The target is a CcdB family protein from Sphingomonadaceae.

Target sequence: MAQSDVYILMDGGMVVDCQADHFGGIATRLVVPLEPVSQSHRQEPRLNPIFSVNGEDVMLMTQFATAIRAAELRKPIASLDHARLEIISAFDMLLTGV

Starting minibinder: SAGEFAGLRRVLEELWERYKRRLAAGARATEAFLQMLKNLKGSFEEKARSVPRSSPDYAEYRDLADTAERQIREVEEHLAAQAAQ

This is the structural model for those sequences.
Amino acid sequence: MAQSDVYILMDGGMVVDCQADHFGGIATRLVVPLEPVSQSHRQEPRLNPIFSVNGEDVMLMTQFATAIRAAELRKPIASLDHARLEIISAFDMLLTGV
Amino acid sequence: SAGEFAGLRRVLEELWERYKRRLAAGARATEAFLQMLKNLKGSFEEKARSVPRSSPDYAEYRDLADTAERQIREVEEHLAAQAAQ
Repeated sequence: MAQSDVYILMDGGMVVDCQADHFGGIATRLVVPLEPVSQSHRQEPRLNPIFSVNGEDVMLMTQFATAIRAAELRKPIASLDHARLEIISAFDMLLTGV
Repeated sequence: SAGEFAGLRRVLEELWERYKRRLAAGARATEAFLQMLKNLKGSFEEKARSVPRSSPDYAEYRDLADTAERQIREVEEHLAAQAAQ
């Protein structure tokens, strides 16, 4: 389900795309912010897992998931495909704490 | 247009249905999920304000915000019921 590509937005924010999408055109996608660990308040390790993206430790801010237009997602800078299960687990933790 | 929002609606509906199935299986609602729904509602409301009311996008953002509001109320009810146990 999750697409897992990582992008830098025009404002400098980093996001991971959590939406599978095999249809072209303009789409609005669900993304989750990735914040530098030094700038983040971790609420729960499973809810807010930490990943390394191009040598930087970043935290998945699952509860701040938001929608953006696909046109704002230019070229991915990395992939978190190797962490798909951890991202899915974060959403499970978000939904019901298990 | 509706096509531009179909993927997002599908993902949000899947998350909601998963939440409902897990509650039916005995799981508990969380404050974090309520927080995400409130953030989404606010984002959709802001986006609706950024387009003309005559725009098809306005109607889409309003519908998404209204849906999030209904979901927020339902999650708040579950959290209140859990606290009373």

All structures and binding effects described here are computed predictions, and none has been measured.

## Design 1: A32Q + E69Q

With A32Q + E69Q, the complex is predicted to form far less readily than with the starting binder, which serves as the reference, the best design so far. In the binder's second helix, A32 lies against target L47 and L94, whereas Q32 retains only L47. A larger, polar side chain probably suits this hydrophobic spot poorly. Position 69 stays out of contact, but its share in the loss cannot be separated.

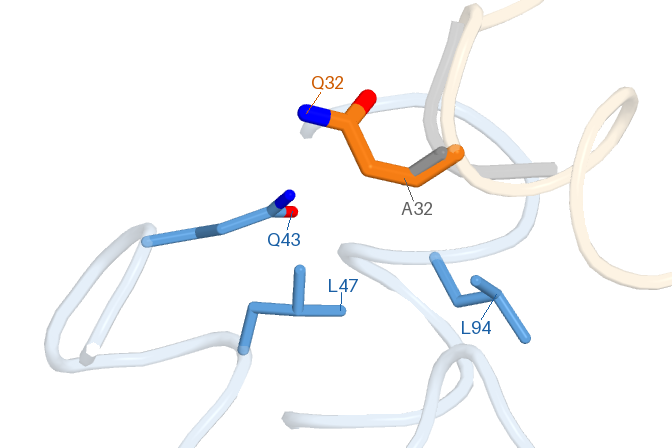
A32Q beside target Q43, L47 and L94, with the old side chain in gray, the new one in orange and target residues in blue. These views use one predicted model apiece and draw its polar contacts as dashes; the text counts only contacts that most of the models share.

## Design 2: E4D + Y19R

Swap in E4D + Y19R and the predicted binding is far weaker. In the reference's first helix, E4 forms a salt bridge with target R69 and backbone hydrogen bonds with target T28, while Y19 rests against target L95. Aspartate shortens the acid's reach, and arginine brings charge to a hydrophobic contact. Either could matter, but the variant cannot be placed reliably on the target.

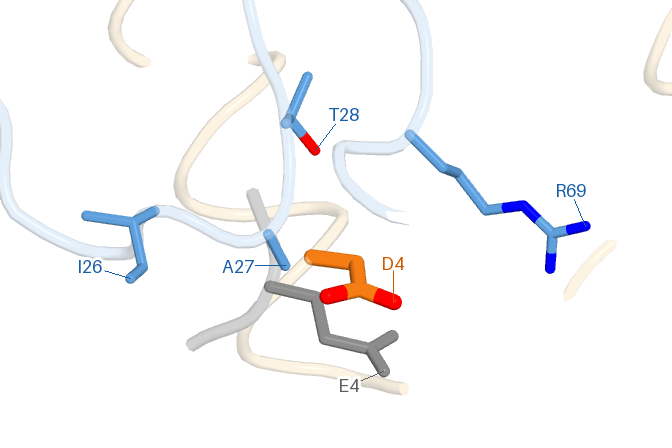
E4D with target I26, A27, T28 and R69.

## Design 3: F5R + R22N

The F5R + R22N variant shows a large loss of predicted affinity. Binder F5 only grazes target T28, and R5 finds no lasting partner. Further along the first helix, R22 lies against target D92 and T96, while the shorter, neutral N22 reaches only T96. Removing a positive charge near that aspartate may contribute.

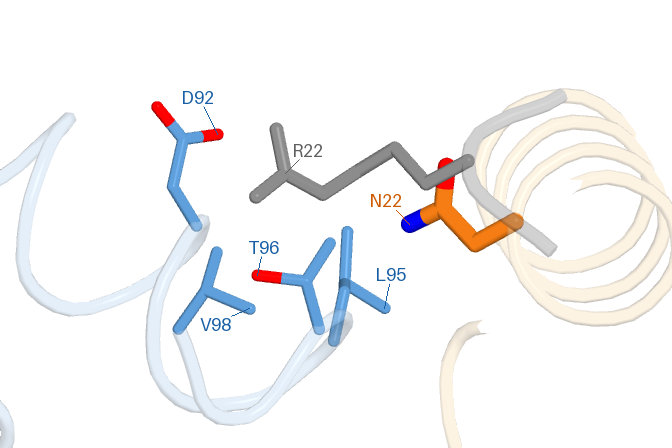
R22N with target D92, L95, T96 and V98.

## Design 4: E14D + L40V

The E14D + L40V variant is expected to bind far less tightly than the reference. Binder E14 has no regular target partner, whereas L40, in the second helix, meets target T66. Valine has less reach, and both replacements favor helices less than the originals. No dependable bound structure emerges to test these explanations.

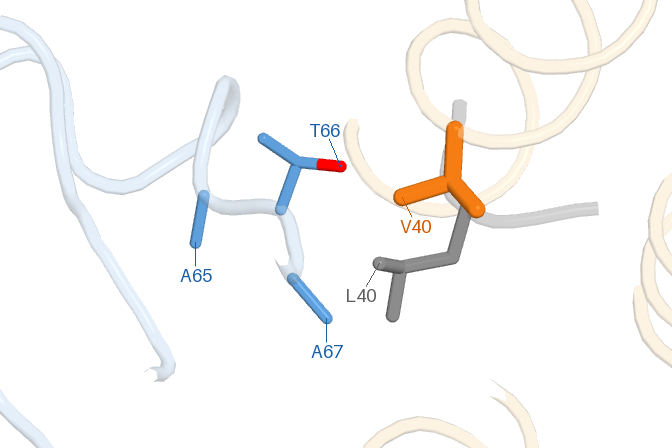
L40V with target A65, T66 and A67.

## Design 5: L8Y + F44N

Within the binder, L8Y + F44N decreases predicted affinity. Binder L8 fits against target T28, L30 and A67, and the bulkier Y8 exchanges L30 for I68. Binder F44 also covers target A67, a contact that the small, polar N44 gives up. Poorer hydrophobic coverage of these target strands is a plausible cause.

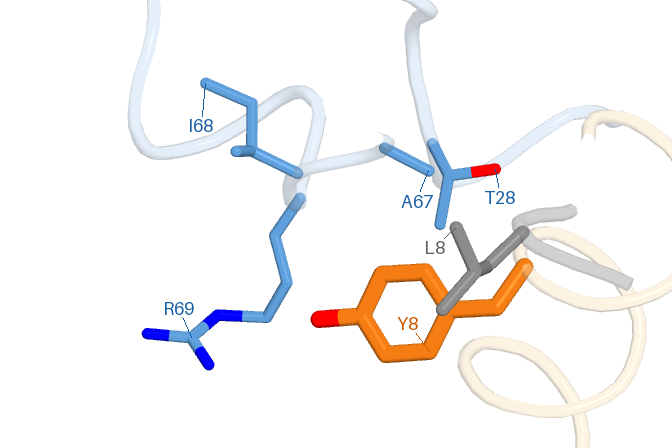
L8Y with target T28, A67, I68 and R69, the old binder laid onto the new pose.

## Design 6: L15A + Y19E

Given L15A + Y19E, predicted binding drops sharply. Binder L15 and Y19 sit a turn apart, against target F91 and L95 respectively. Alanine removes most of one nonpolar side chain, and glutamate replaces the other with a charge. This probably leaves the target's hydrophobic helix face poorly covered, although the variant's placement is too uncertain to confirm it.

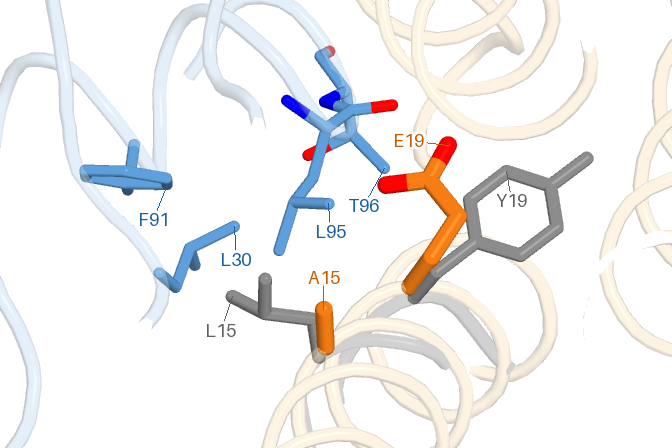
L15A and Y19E with target L30, F91, L95 and T96, the variant laid onto the earlier design's pose.

## Design 7: E4K + R22H

With E4K + R22H, the modelled complex forms much less readily. Binder K4 puts a positive charge where E4 pairs with target R69, and H22 offers a shorter, mostly neutral side chain where R22 meets target D92. Both could worsen the charge match, but there is no trustworthy pose from which to read new contacts.

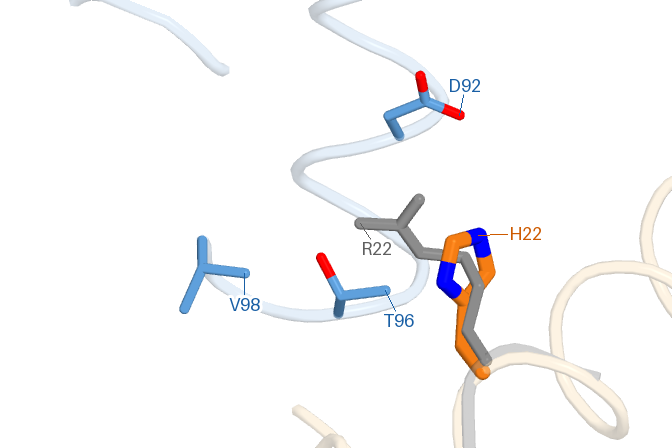
R22H with target D92, T96 and V98.

## Design 8: L8Y + M36L

Swap in L8Y + M36L and the binder is predicted to end up much weaker. Binder Y8 again trades target L30 for I68. In the second helix, M36 spans target Q63, A65 and L94, but L36 touches only A65. The loss exceeds that of design 5, which shares L8Y, suggesting that methionine's flexible reach is harder to spare than the ring of binder F44.

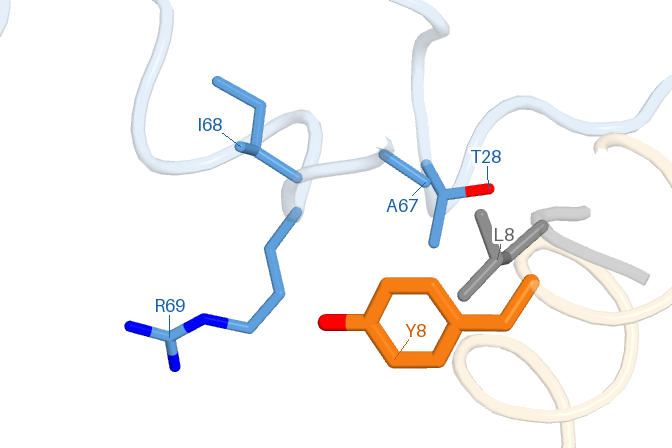
L8Y with target T28, A67, I68 and R69, the old binder superposed on the new pose.

## Design 9: E14H + M36I

For E14H + M36I, the prediction is a large loss of affinity. Binder E14 makes no steady contact, so suspicion falls on position 36, where branched isoleucine may be unable to span target Q63, A65 and L94. That would agree with design 8, though the binding geometry is unresolved and E14H may also contribute.

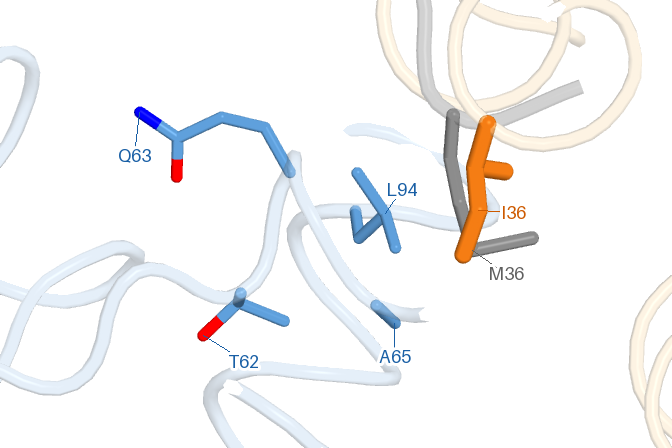
M36I with target T62, Q63, A65 and L94.

## Design 10: Y19Q + L40M

The Y19Q + L40M variant is expected to bind about as tightly as the reference, and is not kept. Binder Q19 replaces tyrosine's packing against target L95 with a hydrogen bond to that residue's backbone, while M40 preserves leucine's contact with target T66. A neutral polar group can apparently stand in for the ring, at least alongside methionine.

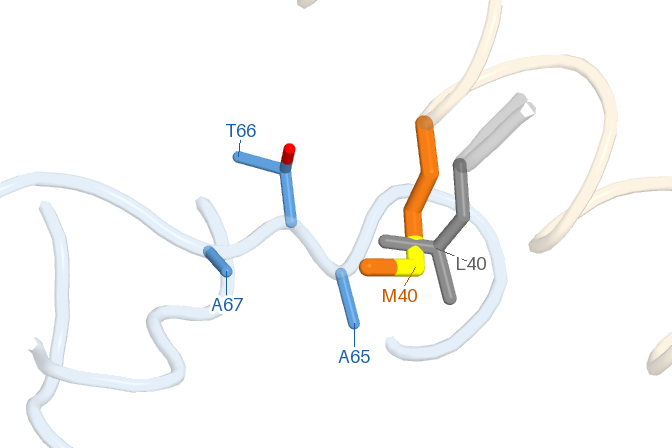
L40M with target A65, T66 and A67.

## Design 11: E31P + K47L

Within the binder, E31P + K47L increases predicted affinity, and this design becomes the reference. Binder K47 only brushes target A67, whereas L47 settles against A67 and R69. Leucine probably helps by adding nonpolar surface and removing a positive charge near the arginine. P31, like E31, stays off the target, but might stabilize the start of the second helix. The gain comes even though binder E4 loses its salt bridge with target R69.

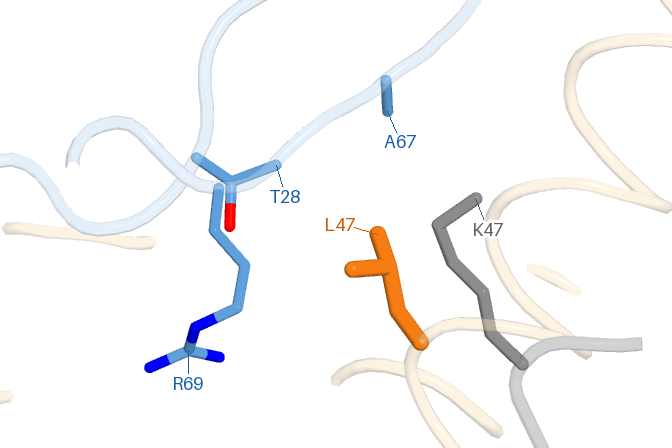
K47L with target T28, A67 and R69.

## Design 12: L8I

Given L8I, predicted binding rises, and the mutation joins the reference. Binder L8 now contacts target Q19 and T28, and I8 keeps both while adding L30. Binder F5 also comes to rest against target A27. This lone substitution changes shape without changing size, so the benefit probably reflects a better fit to the target strand.

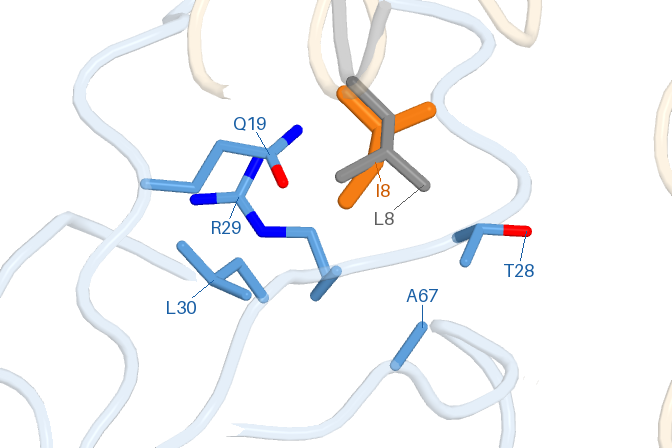
L8I with target Q19, T28, R29, L30 and A67.

## Design 13: L40F + L47F

With L40F + L47F, the complex is predicted to form far less readily. Binder F40 extends beyond target T66 to L30 and A65, and F47 spreads from target A67 to T28, I68 and R69. Meanwhile, binder M36 loses target Q63, binder S43 loses target A67, and binder Y61 loses its hydrogen bond to target T28. The rings may gain their contacts by displacing the rest of the interface.

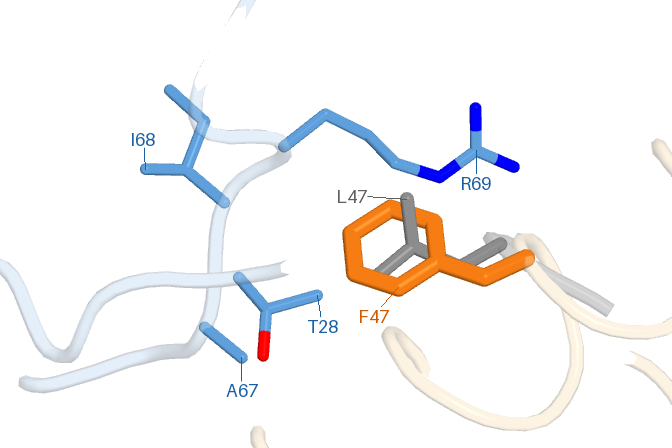
L47F with target T28, A67, I68 and R69.

## Design 14: R22K + F33H

Swap in R22K + F33H and the predicted binding is stronger, so both mutations enter the reference. Binder R22 forms a salt bridge with target D92 and hydrogen bonds with T96 and V98, but also approaches the like-charged target R46. K22 simply lies against D92 and T96, while H33 retains phenylalanine's contacts with target L94 and L95. Relief of repulsion may help, as may the new contacts of binder Y19, A32 and Q35, but neither mutation can be credited alone.

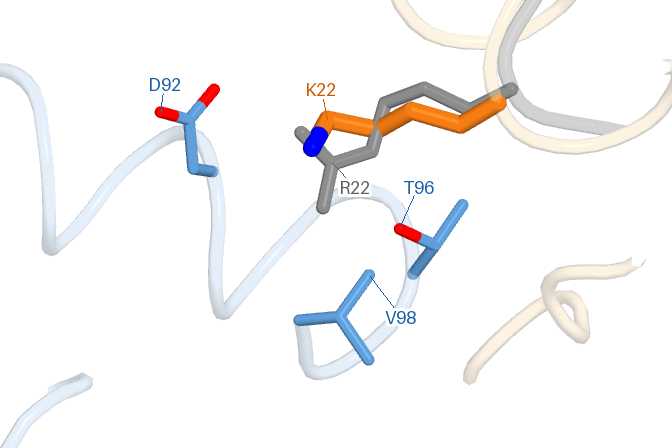
R22K with target D92, T96 and V98.

## Design 15: I8V + A27E

The I8V + A27E variant is roughly at parity in predicted affinity, leaving the reference unchanged. Binder V8 keeps isoleucine's contact with target T28, touches L30, and hydrogen-bonds through its backbone to Q19 and T28. In the binder's loop, A27 touches target T96, and E27 adds a hydrogen bond there and a contact with V98. These contacts do not explain why no gain follows.

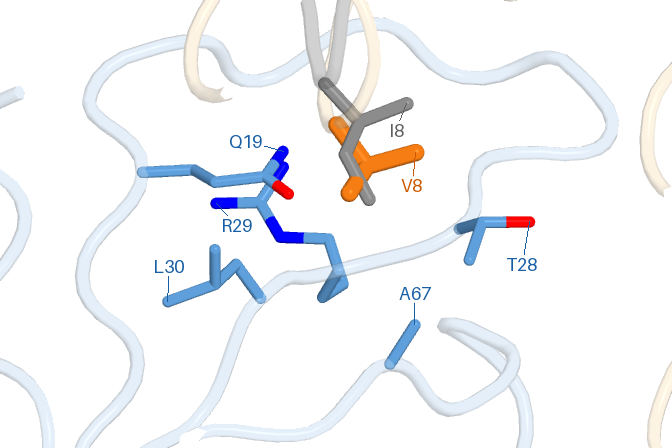
I8V with target Q19, T28, R29, L30 and A67.

## Design 16: Q35E + L40W

The Q35E + L40W variant is expected to bind much less tightly than the reference. Binder Q35 lies along target Q63 and F64, but E35 keeps only Q63. Binder W40 leaves target T66 for L30 and a hydrogen bond to the A65 backbone, and binder N39 loses target F64. As in design 13, a ring at position 40 may be too bulky, though the added charge could also hurt.

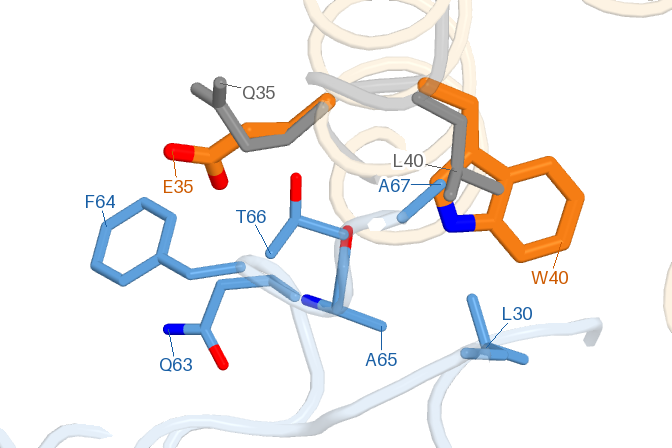
L40W and Q35E with target L30, Q63, F64, A65, T66 and A67.

## Design 17: L15M + S43G

Within the binder, L15M + S43G decreases predicted affinity. Binder M15 retains leucine's contact with target F91. Binder S43 rests against target A67, whereas G43 merely skims T66. Glycine removes that packing and may loosen the second helix, although methionine could also fit less well.

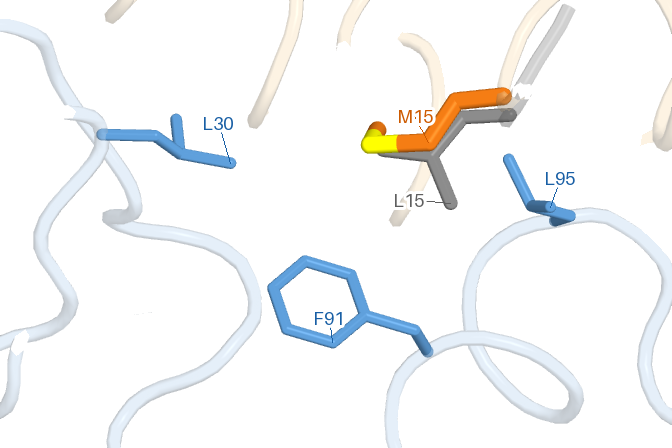
L15M with target L30, F91 and L95.

## What the predictions favor

The best binder overall is design 14, which carries L8I + R22K + E31P + F33H + K47L and is predicted to bind far better than the start, with a confidently modelled interface.

Final sequence: SAGEFAGIRRVLEELWERYKRKLAAGARATPAHLQMLKNLKGSFEELARSVPRSSPDYAEYRDLADTAERQIREVEEHLAAQAAQ

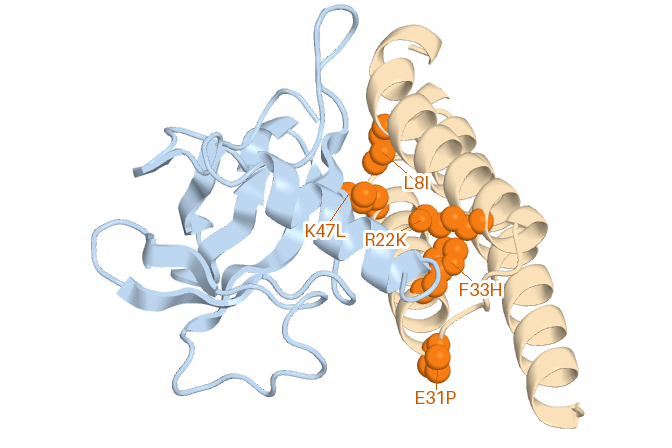
The whole final complex, with the target in pale blue, the binder in pale orange and side chains that differ from the start as orange spheres.

The predictions favor a binder that covers the hydrophobic face of the target's helix at F91, L94 and L95. Binder L15, Y19, a small A32, H33 and a long, flexible M36 supply this cover. At its edge, positive side chains at binder positions 18 and 22 face target D92, and binder T30 hydrogen-bonds to the backbone of target L94. Neutral amides at binder positions 35 and 39 line target Q63 and F64.

Along the target strands at T28, T66 and A67, medium aliphatic side chains fare best: isoleucine at binder position 8, leucine or methionine at 40, and leucine at 47, with S43 and F44 completing the surface. Only L8I is tested alone, so the other preferences are inferences from paired mutations and contacts.

The predictions argue against aromatic rings at binder positions 8, 40 and 47, branched replacements for M36, charge at 19, a larger polar residue at 32, and stripping back the side chains at 15, 43 or 44. On this target, a close fit appears to matter more than extra contacts.